The target is a DUF6894 domain-containing protein from Lichenibacterium.

Target sequence (residues cited without a prefix): MLFFFDTDDGEHRVADSSGTELPNETEAVEEAVSLLRDLSHAGVAPGAARAFAVRVRGPGGEDLYAATLQLRIERLG

Starting antibody Fv (heavy chain H: and light chain L:, each numbered sequentially): VH: EVQLLESGGGLVQPGGSLRLTCATSGFILKRYGLSWVRQAPGKGLEWVSSYLGRSGNTYYADSVKGRFTISRDNSKSTLSLHMNSLRAEDSALYFCAKGGPLPGGPSPFFSWGQGTLVTVSS VL: DIQMTQSPSTLSASVGDRVTITCRASQSIGYDLAWYQQKPGKAPKLLIYTADRLDSGVPSRFSGSGSGTEFTLTISSLQPDDFATYYCQHYLGSPLTFGQGTKVEIK

Predicted complex (target, then binder):
């Protein structure tokens, strides 16, 4: 099945026009989570927050899943 | 912060070879699209090659296909362009550029290096 | 292959002028259009992507519009720092192509 992974690393958003062949939706969700985790290595400035997102679309371009991760670094004193 | 630093440019005779290297930092190399874009003296921008996709699919402009090879070394945080059978029309400033997150597909070039000059001349 | 055509090729303007640059694609690219600024001896700098979205740190006097085959970059009040060459570029798919550039010069 062809899945599309739209990404947002908190600074730049990219729509996926190419897609990726994966066996099923479970594998697509696992890929979205893996991608999200790796994007978060960009980090965030102290005292700030940054949101990372992956939207999974199916073969017809239909929205299937949204995965999000919020990273926040708070100054303590 | 994202940093891209090209090296390996120089003067070479027609038919010769060069290897350009782009040293990268500030991002997870394998998760972003990476490209080479060139600019001949006094001319516009020309896309040359991209390293894209989950498995590292490679793409080339027709003008360089079969002569140039793009490669990525994640452990050294480098992108390379191996250029063979160089021609006068390949003379240009070669930029390394970082795209958006993969597998997001083709993207604009969000960050650029300063370029390395290649001159192909007898 | 998608060809990108900019107009004008050269534009003379004064500080404070409103500047408009157009870019036409040979076939529809939806919103997959970027604008870059380049000064002599420097790397290009991304200004706008997705046709109308300003990149971080780009002054608000820059704006983009359009979709499909026709796109516009506007500088609402030209500043001394804005004299440069501007390129449009599609990123719908391979091959990626640039417009030929528009040089904005002091009148």
């Amino acid at each position: 099945m062809l899945f599309f992974f739209d990404t947002d690393d908190g600074e730049h958003r990219v729509a996926d026009s190419s897609g990726t062949e994966l066996p099923n939706e479970t594998e697509a969700v696992e890929e979205a989570v893996s991608l999200l985790r790796d994007l978060s290595h960009a980090g965030v400035a102290p005292g700030a927050a940054r949101a990372f997102a992956v939207r999974v679309r199916g073969p017809g371009g239909e929205d299937l899943y949204a995965a999000t991760l919020q990273l926040r670094i708070e100054r303590l004193g | 912060e994202v940093q891209l630093l090209e090296s390996g440019g120089g003067l070479v005779q027609p038919g010769g070879s060069l290897r350009l290297t782009c040293a990268t930092s500030g991002f997870i190399l394998k998760r972003y699209g990476l490209s080479w874009v060139r600019q001949a003296p006094g001319k516009g921008l020309e896309w040359v090659s991209s390293y894209l996709g989950r498995s590292g699919n490679t793409y080339y402009a027709d003008s360089v296909k079969g002569r140039f090879t793009i490669s990525r070394d994640n452990s050294k945080s480098t992108l390379s362009l191996h250029m063979n059978s160089l021609r006068a029309e390949d003379s240009a400033l070669y930029f390394c550029a970082k795209g958006g997150p993969l597998p997001g597909g083709p993207s604009p070039f969000f960050s650029w290096g300063q370029g390395t000059l290649v001159t192909v001349s007898s | 292959d998608i060809q990108m055509t900019q107009s004008p090729s050269t534009l003379s303007a004064s500080v404070g002028d409103r500047v408009t640059i157009t870019c036409r694609a040979s076939q529809s690219i939806g919103y997959d259009l970027a604008w870059y600024q380049q000064k002599p001896g420097k790397a290009p700098k991304l200004l706008i992507y997705t046709a109308d979205r300003l990149d971080s740190g780009v002054p608000s006097r820059f704006s983009g519009s359009g979709s499909g085959t026709e796109f516009t970059l506007t500088i609402s009040s030209l500043q001394p720092d804005d004299f440069a060459t501007y390129y449009c570029q599609h990123y719908l798919g391979s091959p990626l192509t640039f417009g030929q550039g528009t040089k904005v010069e002091i009148k």

All structures and binding changes here come from a computational model that assesses predicted interfaces, and none is measured.

What is the predicted binding consequence of the L:S94L variant?

Result: Enhanced binding, so this variant replaces the starting design as the baseline, the best design so far. Neither serine nor leucine at this CDR-L3 position makes steady contact with the target, and elsewhere H:Y32 loses its hydrogen bond to D9. The contacts do not explain the gain.

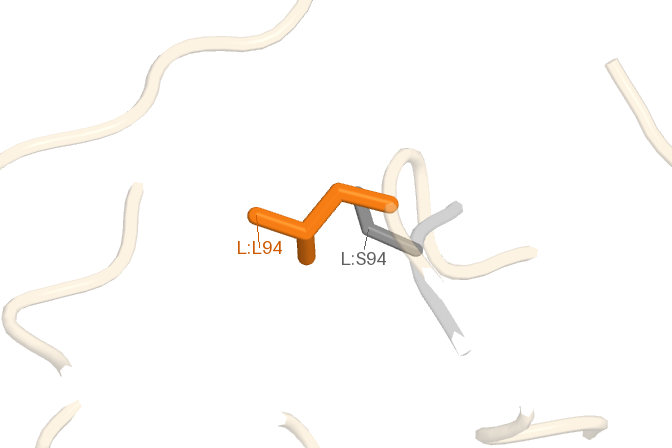
L:S94L, with the old side chain in gray and the new one in orange; target residues, blue in the close-ups, are too distant to appear here. These views use one predicted model apiece and draw its polar contacts as dashes; the discussion ignores those that don't recur across predictions.

How does L:D55V affect modelled binding?

Result: Unfavourably; binding suffers, and the baseline stays. The CDR-L2 aspartate forms a hydrogen bond with H12, a histidine in a target loop. Valine only grazes that residue and has no side-chain atom able to accept a hydrogen bond, which probably accounts for the loss.

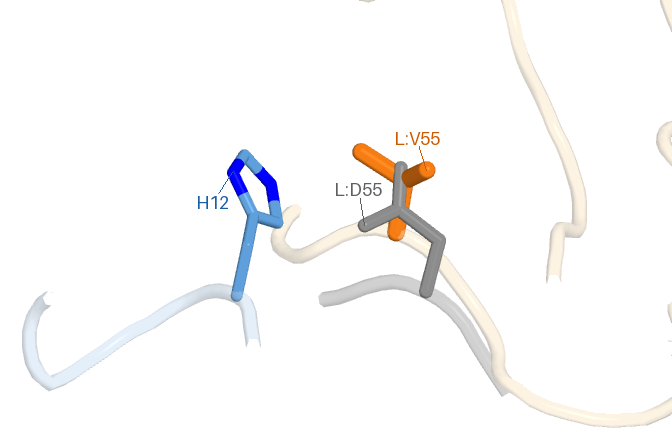
L:D55V beside target H12.

In which direction does H:R31Q push predicted binding?

Result: Downward, so arginine is retained. From CDR-H1 it forms salt bridges with E31 and D38 on the target's helix and lies against L35 and D38. With glutamine, the model cannot place the antibody reliably. Glutamine is polar but shorter and uncharged, suggesting that this acidic surface calls for a positive charge with long reach.

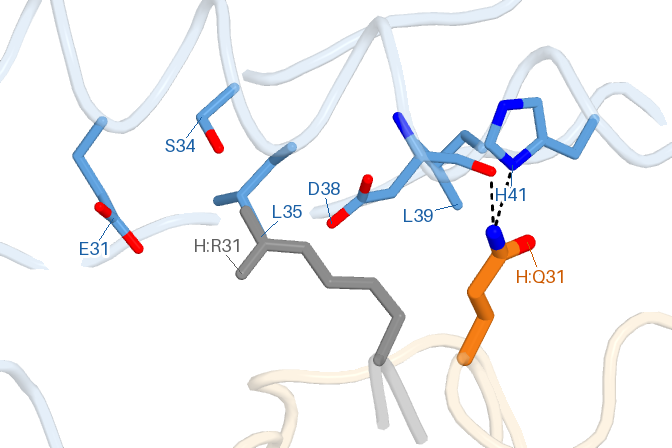
H:R31Q with target E31, S34, L35 and D38 among the surrounding residues.

What happens to predicted binding if we go with H:G105R/H:F110Y?

Result: It gets much weaker, and neither substitution is kept. In the baseline's CDR-H3, H:G105 brushes D16 and S18, while H:F110 rests against H12 and V14. The variant has no dependable docking arrangement. A bulky arginine could disturb the loop, or the tyrosine hydroxyl could be hard to accommodate, but their effects cannot be separated.

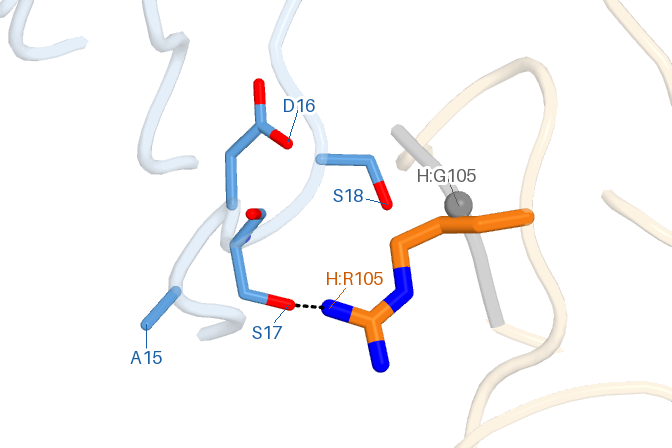
H:G105R near target A15, D16, S17 and S18.

What does the L:R53S/L:S56G variant mean for computed binding?

Result: Enhanced binding, and the pair joins L:S94L in the baseline. In CDR-L2, L:R53 presses against the target's R13, bringing like charges together, while L:S56 only skims E11. Neither replacement keeps a steady target contact. Relief of charge repulsion is a plausible explanation, although the substitutions arrive together and neither can be credited alone.

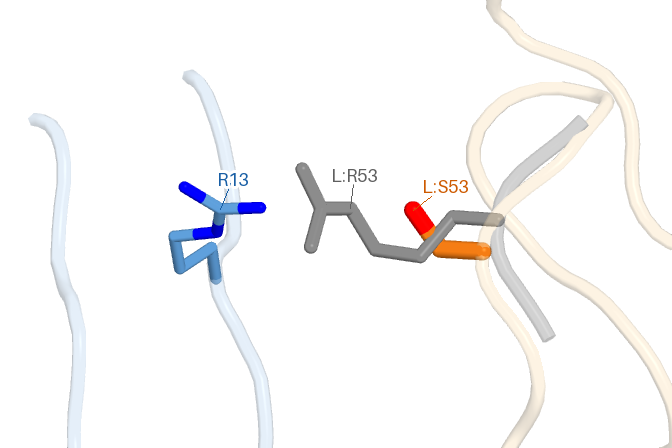
L:R53S beside target R13.

What is the expected effect of H:L102Y on binding?

Result: Unfavourable; binding suffers, and leucine stays. This CDR-H3 leucine makes only glancing contact with L35. Tyrosine lies against F5, E31 and L35 and forms hydrogen bonds with T20 and E31. The richer contacts do not explain the decline, and they show why a busier interface need not be a better one.

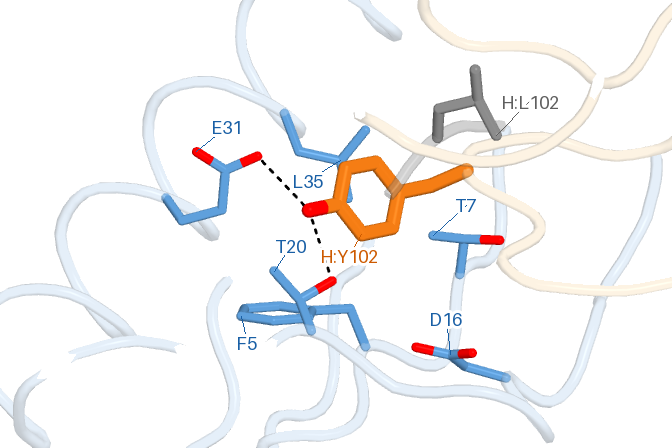
H:L102Y among target residues including F5, T20, E31 and L35.

Which way does H:F110W move modelled binding?

Result: Sharply downward, leaving the baseline unchanged. Phenylalanine contacts H12 and V14, whereas tryptophan keeps only H12. The framework residue L:Y49 also loses its contact with H12 and its hydrogen bond to the R13 backbone. Elsewhere H:Y32 regains its bond to D9, H:P101 meets D9 and H:P103 meets L35. The larger ring may unsettle the way both chains hold the target loop around H12.

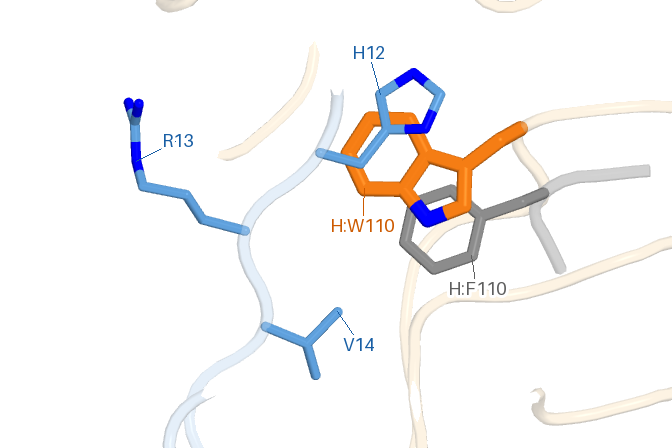
H:F110W with target H12, R13 and V14.

What becomes of predicted binding with H:R54H?

Result: It gets weaker, so arginine remains. Both residues reach from CDR-H2 to T20 and E31, but the salt bridge with E31 becomes a hydrogen bond. H:Y32 gains contact with L39, while L:Y49 loses its bond to the R13 backbone. Histidine is mostly uncharged at neutral pH and is probably a poorer partner for the glutamate.

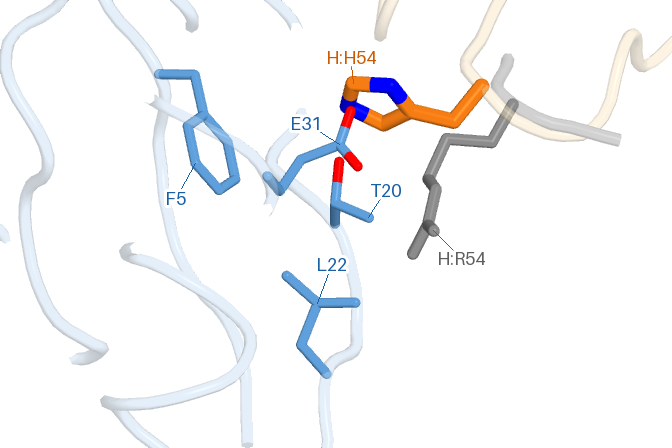
H:R54H with target F5, T20, L22 and E31.

What binding consequence is predicted for the H:F110L variant?

Result: Enhanced binding, and H:F110L enters the baseline. Leucine keeps the contact with H12 but gives up V14, as does H:P101. Over in CDR-H1, H:I28 trades D38 for A42, and H:K30 settles against D38 in a salt bridge. The benefit may therefore be indirect, with leucine's shape letting the antibody sit better against the helix.

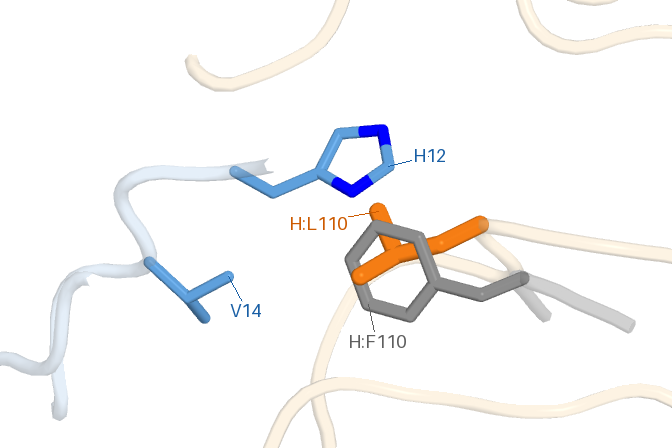
H:F110L beside target H12 and V14.

How does H:P103V/H:P108R bear on computed binding?

Result: Very unfavourably, and both prolines stay. In the baseline, H:P103 sits against F5 on a target strand, and H:P108 lightly touches V14. The model finds no reliable placement for the variant. Proline restricts the backbone, so replacing both may loosen CDR-H3, though the loss cannot be assigned to either substitution.

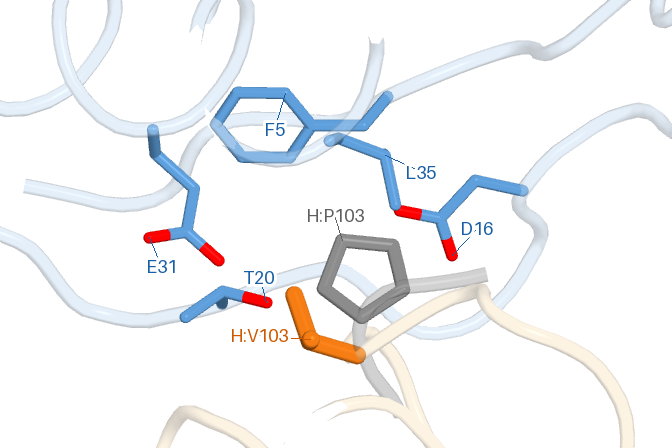
H:P103V with target F5, D16, T20, E31 and L35.

In which direction does H:K30L shift expected binding?

Result: Downward, so lysine is kept. It rests against D38 and pairs with its negative charge, whereas leucine has no lasting contact with the target. H:R54 also loses a hydrogen bond to S34. Leucine supplies hydrocarbon without charge, which suggests that the salt bridge is what makes this CDR-H1 position useful.

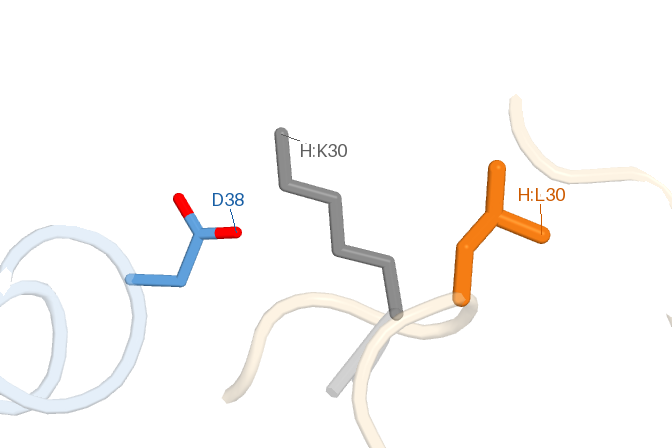
H:K30L beside target D38.

What happens to modelled binding if we choose L:D55R/L:L92K?

Result: It gets much weaker, and the baseline holds. Before the change, L:D55 bonds to H12, and L:L92 in CDR-L3 skims S17 and S18. Afterwards the predicted placement is too uncertain for contacts to be read. Arginine removes a hydrogen-bond acceptor, as valine does at L:55, and adds positive charge near a loop carrying R13. That may be costly, but the lysine could contribute too.

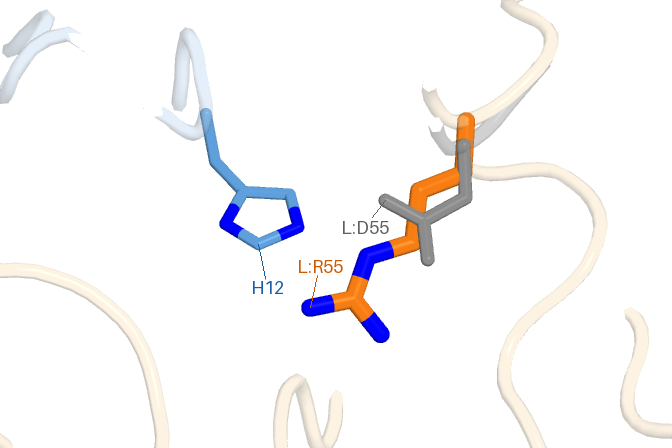
L:D55R near target H12, with the variant laid onto the earlier design's pose.

What does the model predict for binding of the H:L102F variant?

Result: Reduced binding, so leucine again stays. In the current baseline it nestles against V14 and D16, while phenylalanine merely brushes L35 and the antibody shifts position. H:I28 moves from A42 to D38, H:P103 gains contact with E31, and H:K30 loses its hold on D38, salt bridge included. Since tyrosine also fares worse here, an aromatic ring seems to suit this position less well than leucine.

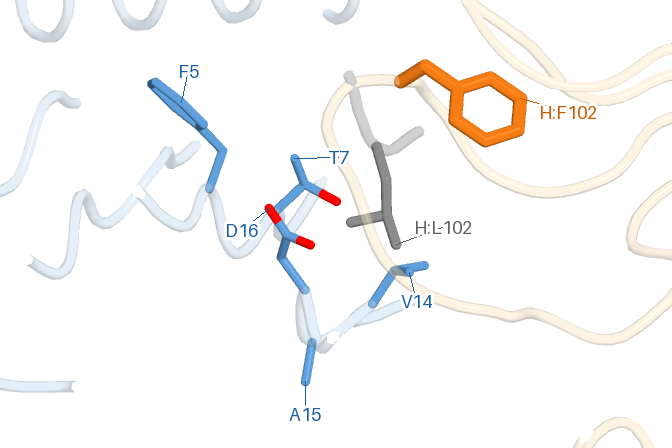
H:L102F with target F5, T7, V14, A15 and D16.

What effect is H:P103T expected to have on binding?

Result: A strongly unfavourable one, and proline is retained. Its contact with F5 disappears, and threonine finds no steady partner. New hydrogen bonds join the H:G105 backbone to S18 and L:Y49 to the E11 backbone, but H:I28 slips from A42 to D38 and the H:K30 salt bridge goes. Proline probably offers both a nonpolar surface for F5 and a constrained loop shape, consistent with the decline of the valine-containing variant.

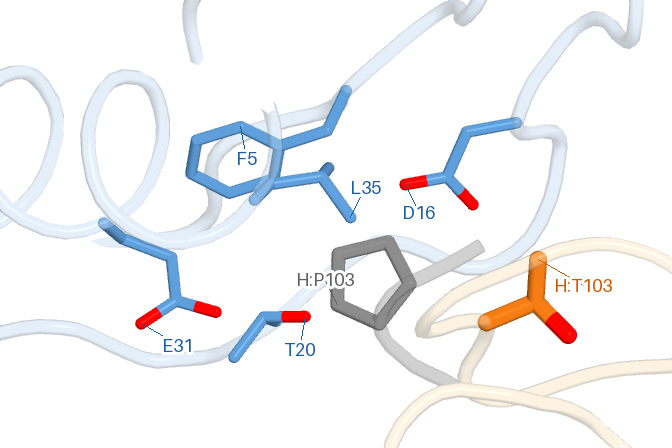
H:P103T with target F5, D16, T20, E31 and L35.

Where does H:G100I take predicted binding?

Result: Steeply downward, so glycine stays. This CDR-H3 residue makes only faint contact with V14, and with isoleucine the model cannot settle on a binding position. A hydrophobic group might look like a good neighbour for valine, but the loop may need glycine's small size or its backbone freedom.

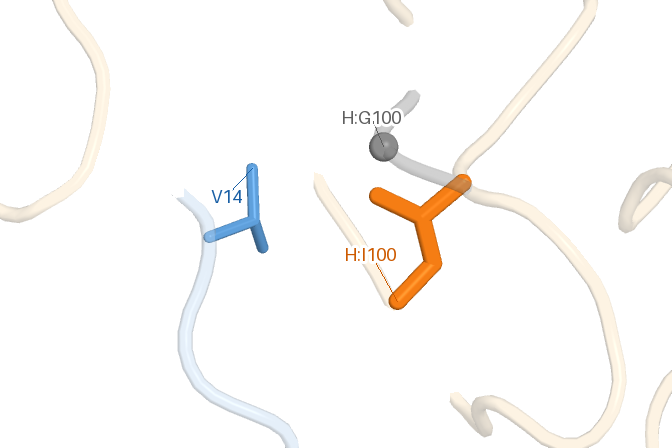
H:G100I beside target V14.

What happens to computed binding with H:L110I?

Result: It gets much weaker, and leucine remains. Both isomers contact H12, yet with isoleucine H:I28 leaves A42 and H:K30 loses its contact and salt bridge with D38. These are the interactions that appear with H:F110L. Isoleucine branches closer to the backbone, so precise shape, beyond size or hydrophobicity, seems to govern how this position seats the antibody.

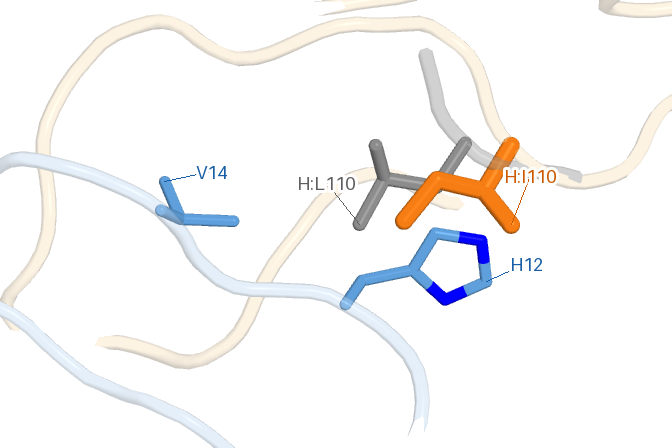
H:L110I beside target H12 and V14.

What is the modelled binding consequence of the H:G105F variant?

Result: Greatly reduced binding, so glycine is kept. A light touch on S18 becomes a hydrogen bond from the phenylalanine's backbone, and H:P101 regains V14. However, H:I28 loses A42, H:K30 no longer lies against D38, and H:Y32 loses its bond to D9. Together with the arginine-containing variant, this suggests that bulk here distorts CDR-H3 at a cost to contacts elsewhere.

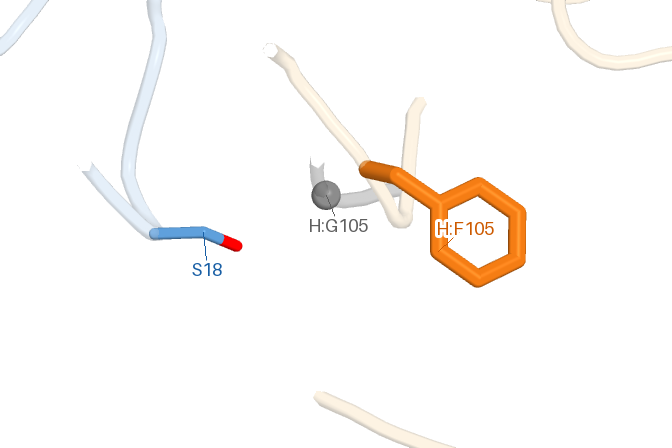
H:G105F beside target S18.

How does H:I28T/L:D55E affect predicted binding?

Result: It is roughly neutral, and the baseline is unchanged. In CDR-H1, isoleucine covers L39, H41 and A42, whereas threonine lies against D38 and forms a hydrogen bond with its backbone. Glutamate at L:55 preserves the bond to H12 and also rests against it. Both substitutions may be tolerated, or a gain from one may offset a loss from the other.

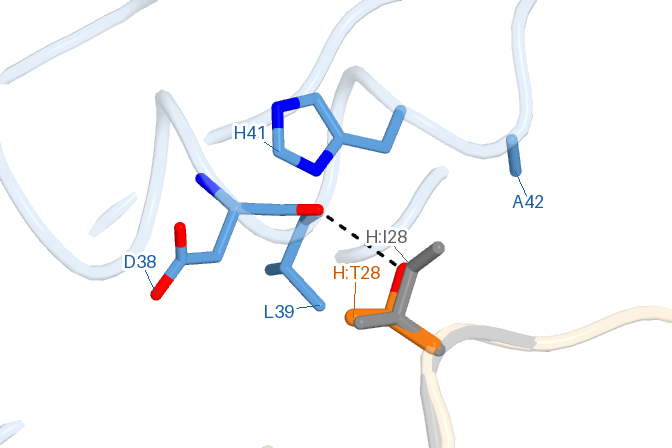
H:I28T with target D38, L39, H41 and A42.

The best design overall carries H:F110L and L:S94L/L:R53S/L:S56G. Its predicted binding is far better than that of the starting design, and its interface is modelled with moderate confidence.

Final sequence: VH: EVQLLESGGGLVQPGGSLRLTCATSGFILKRYGLSWVRQAPGKGLEWVSSYLGRSGNTYYADSVKGRFTISRDNSKSTLSLHMNSLRAEDSALYFCAKGGPLPGGPSPFLSWGQGTLVTVSS VL: DIQMTQSPSTLSASVGDRVTITCRASQSIGYDLAWYQQKPGKAPKLLIYTADSLDGGVPSRFSGSGSGTEFTLTISSLQPDDFATYYCQHYLGLPLTFGQGTKVEIK

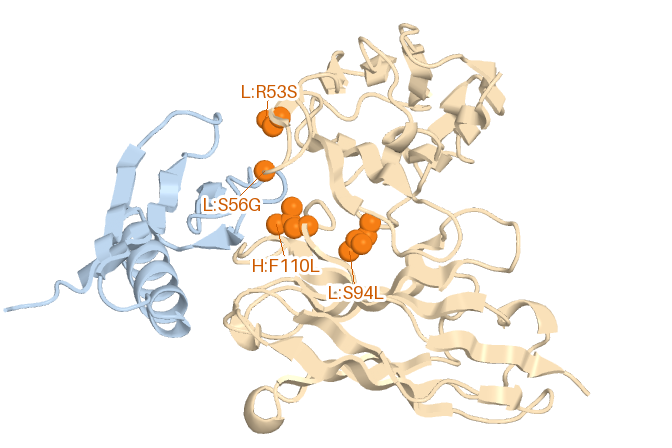
The whole final complex, with the target in pale blue, the antibody in pale orange and side chains that differ from the start as orange spheres.

Along the target's helix, the predictions favour long, positively charged side chains: H:R31 for E31 and D38, H:K30 for D38, and H:R54, which pairs with E31 in an earlier baseline and bonds to S34 in the final design. Each tested replacement of these residues lowers predicted binding. Nearby, H:I28 covers L39, H41 and A42, though threonine is tolerated alongside L:D55E, and H:Y32 bonds to D9 while resting on L39.

Against the strands and the adjoining loop, the model prefers a CDR-H3 with compact nonpolar side chains. H:P101 meets T7 and L39, H:L102 meets V14 and D16, and H:P103 meets F5. Glycine is favoured at H:100 and H:105, and leucine at H:110 beside H12.

From the light chain, the predictions favour an acidic hydrogen-bond acceptor at L:55 for H12, and small, uncharged residues at L:53 and L:56, tested only as a pair. In the final model, L:Y49 lies against H12 and bonds to the R13 backbone, and L:D32 bonds to S17. Leucine at L:94 is preferred for reasons the contacts do not reveal.

The predictions argue against positive charge facing R13, aromatic rings at H:102, tryptophan or isoleucine at H:110, bulk in place of the H:100 and H:105 glycines, and loss of H:P103. Above all, they favour keeping the helix and the H12 loop engaged together, since new local contacts often come at the expense of one or the other.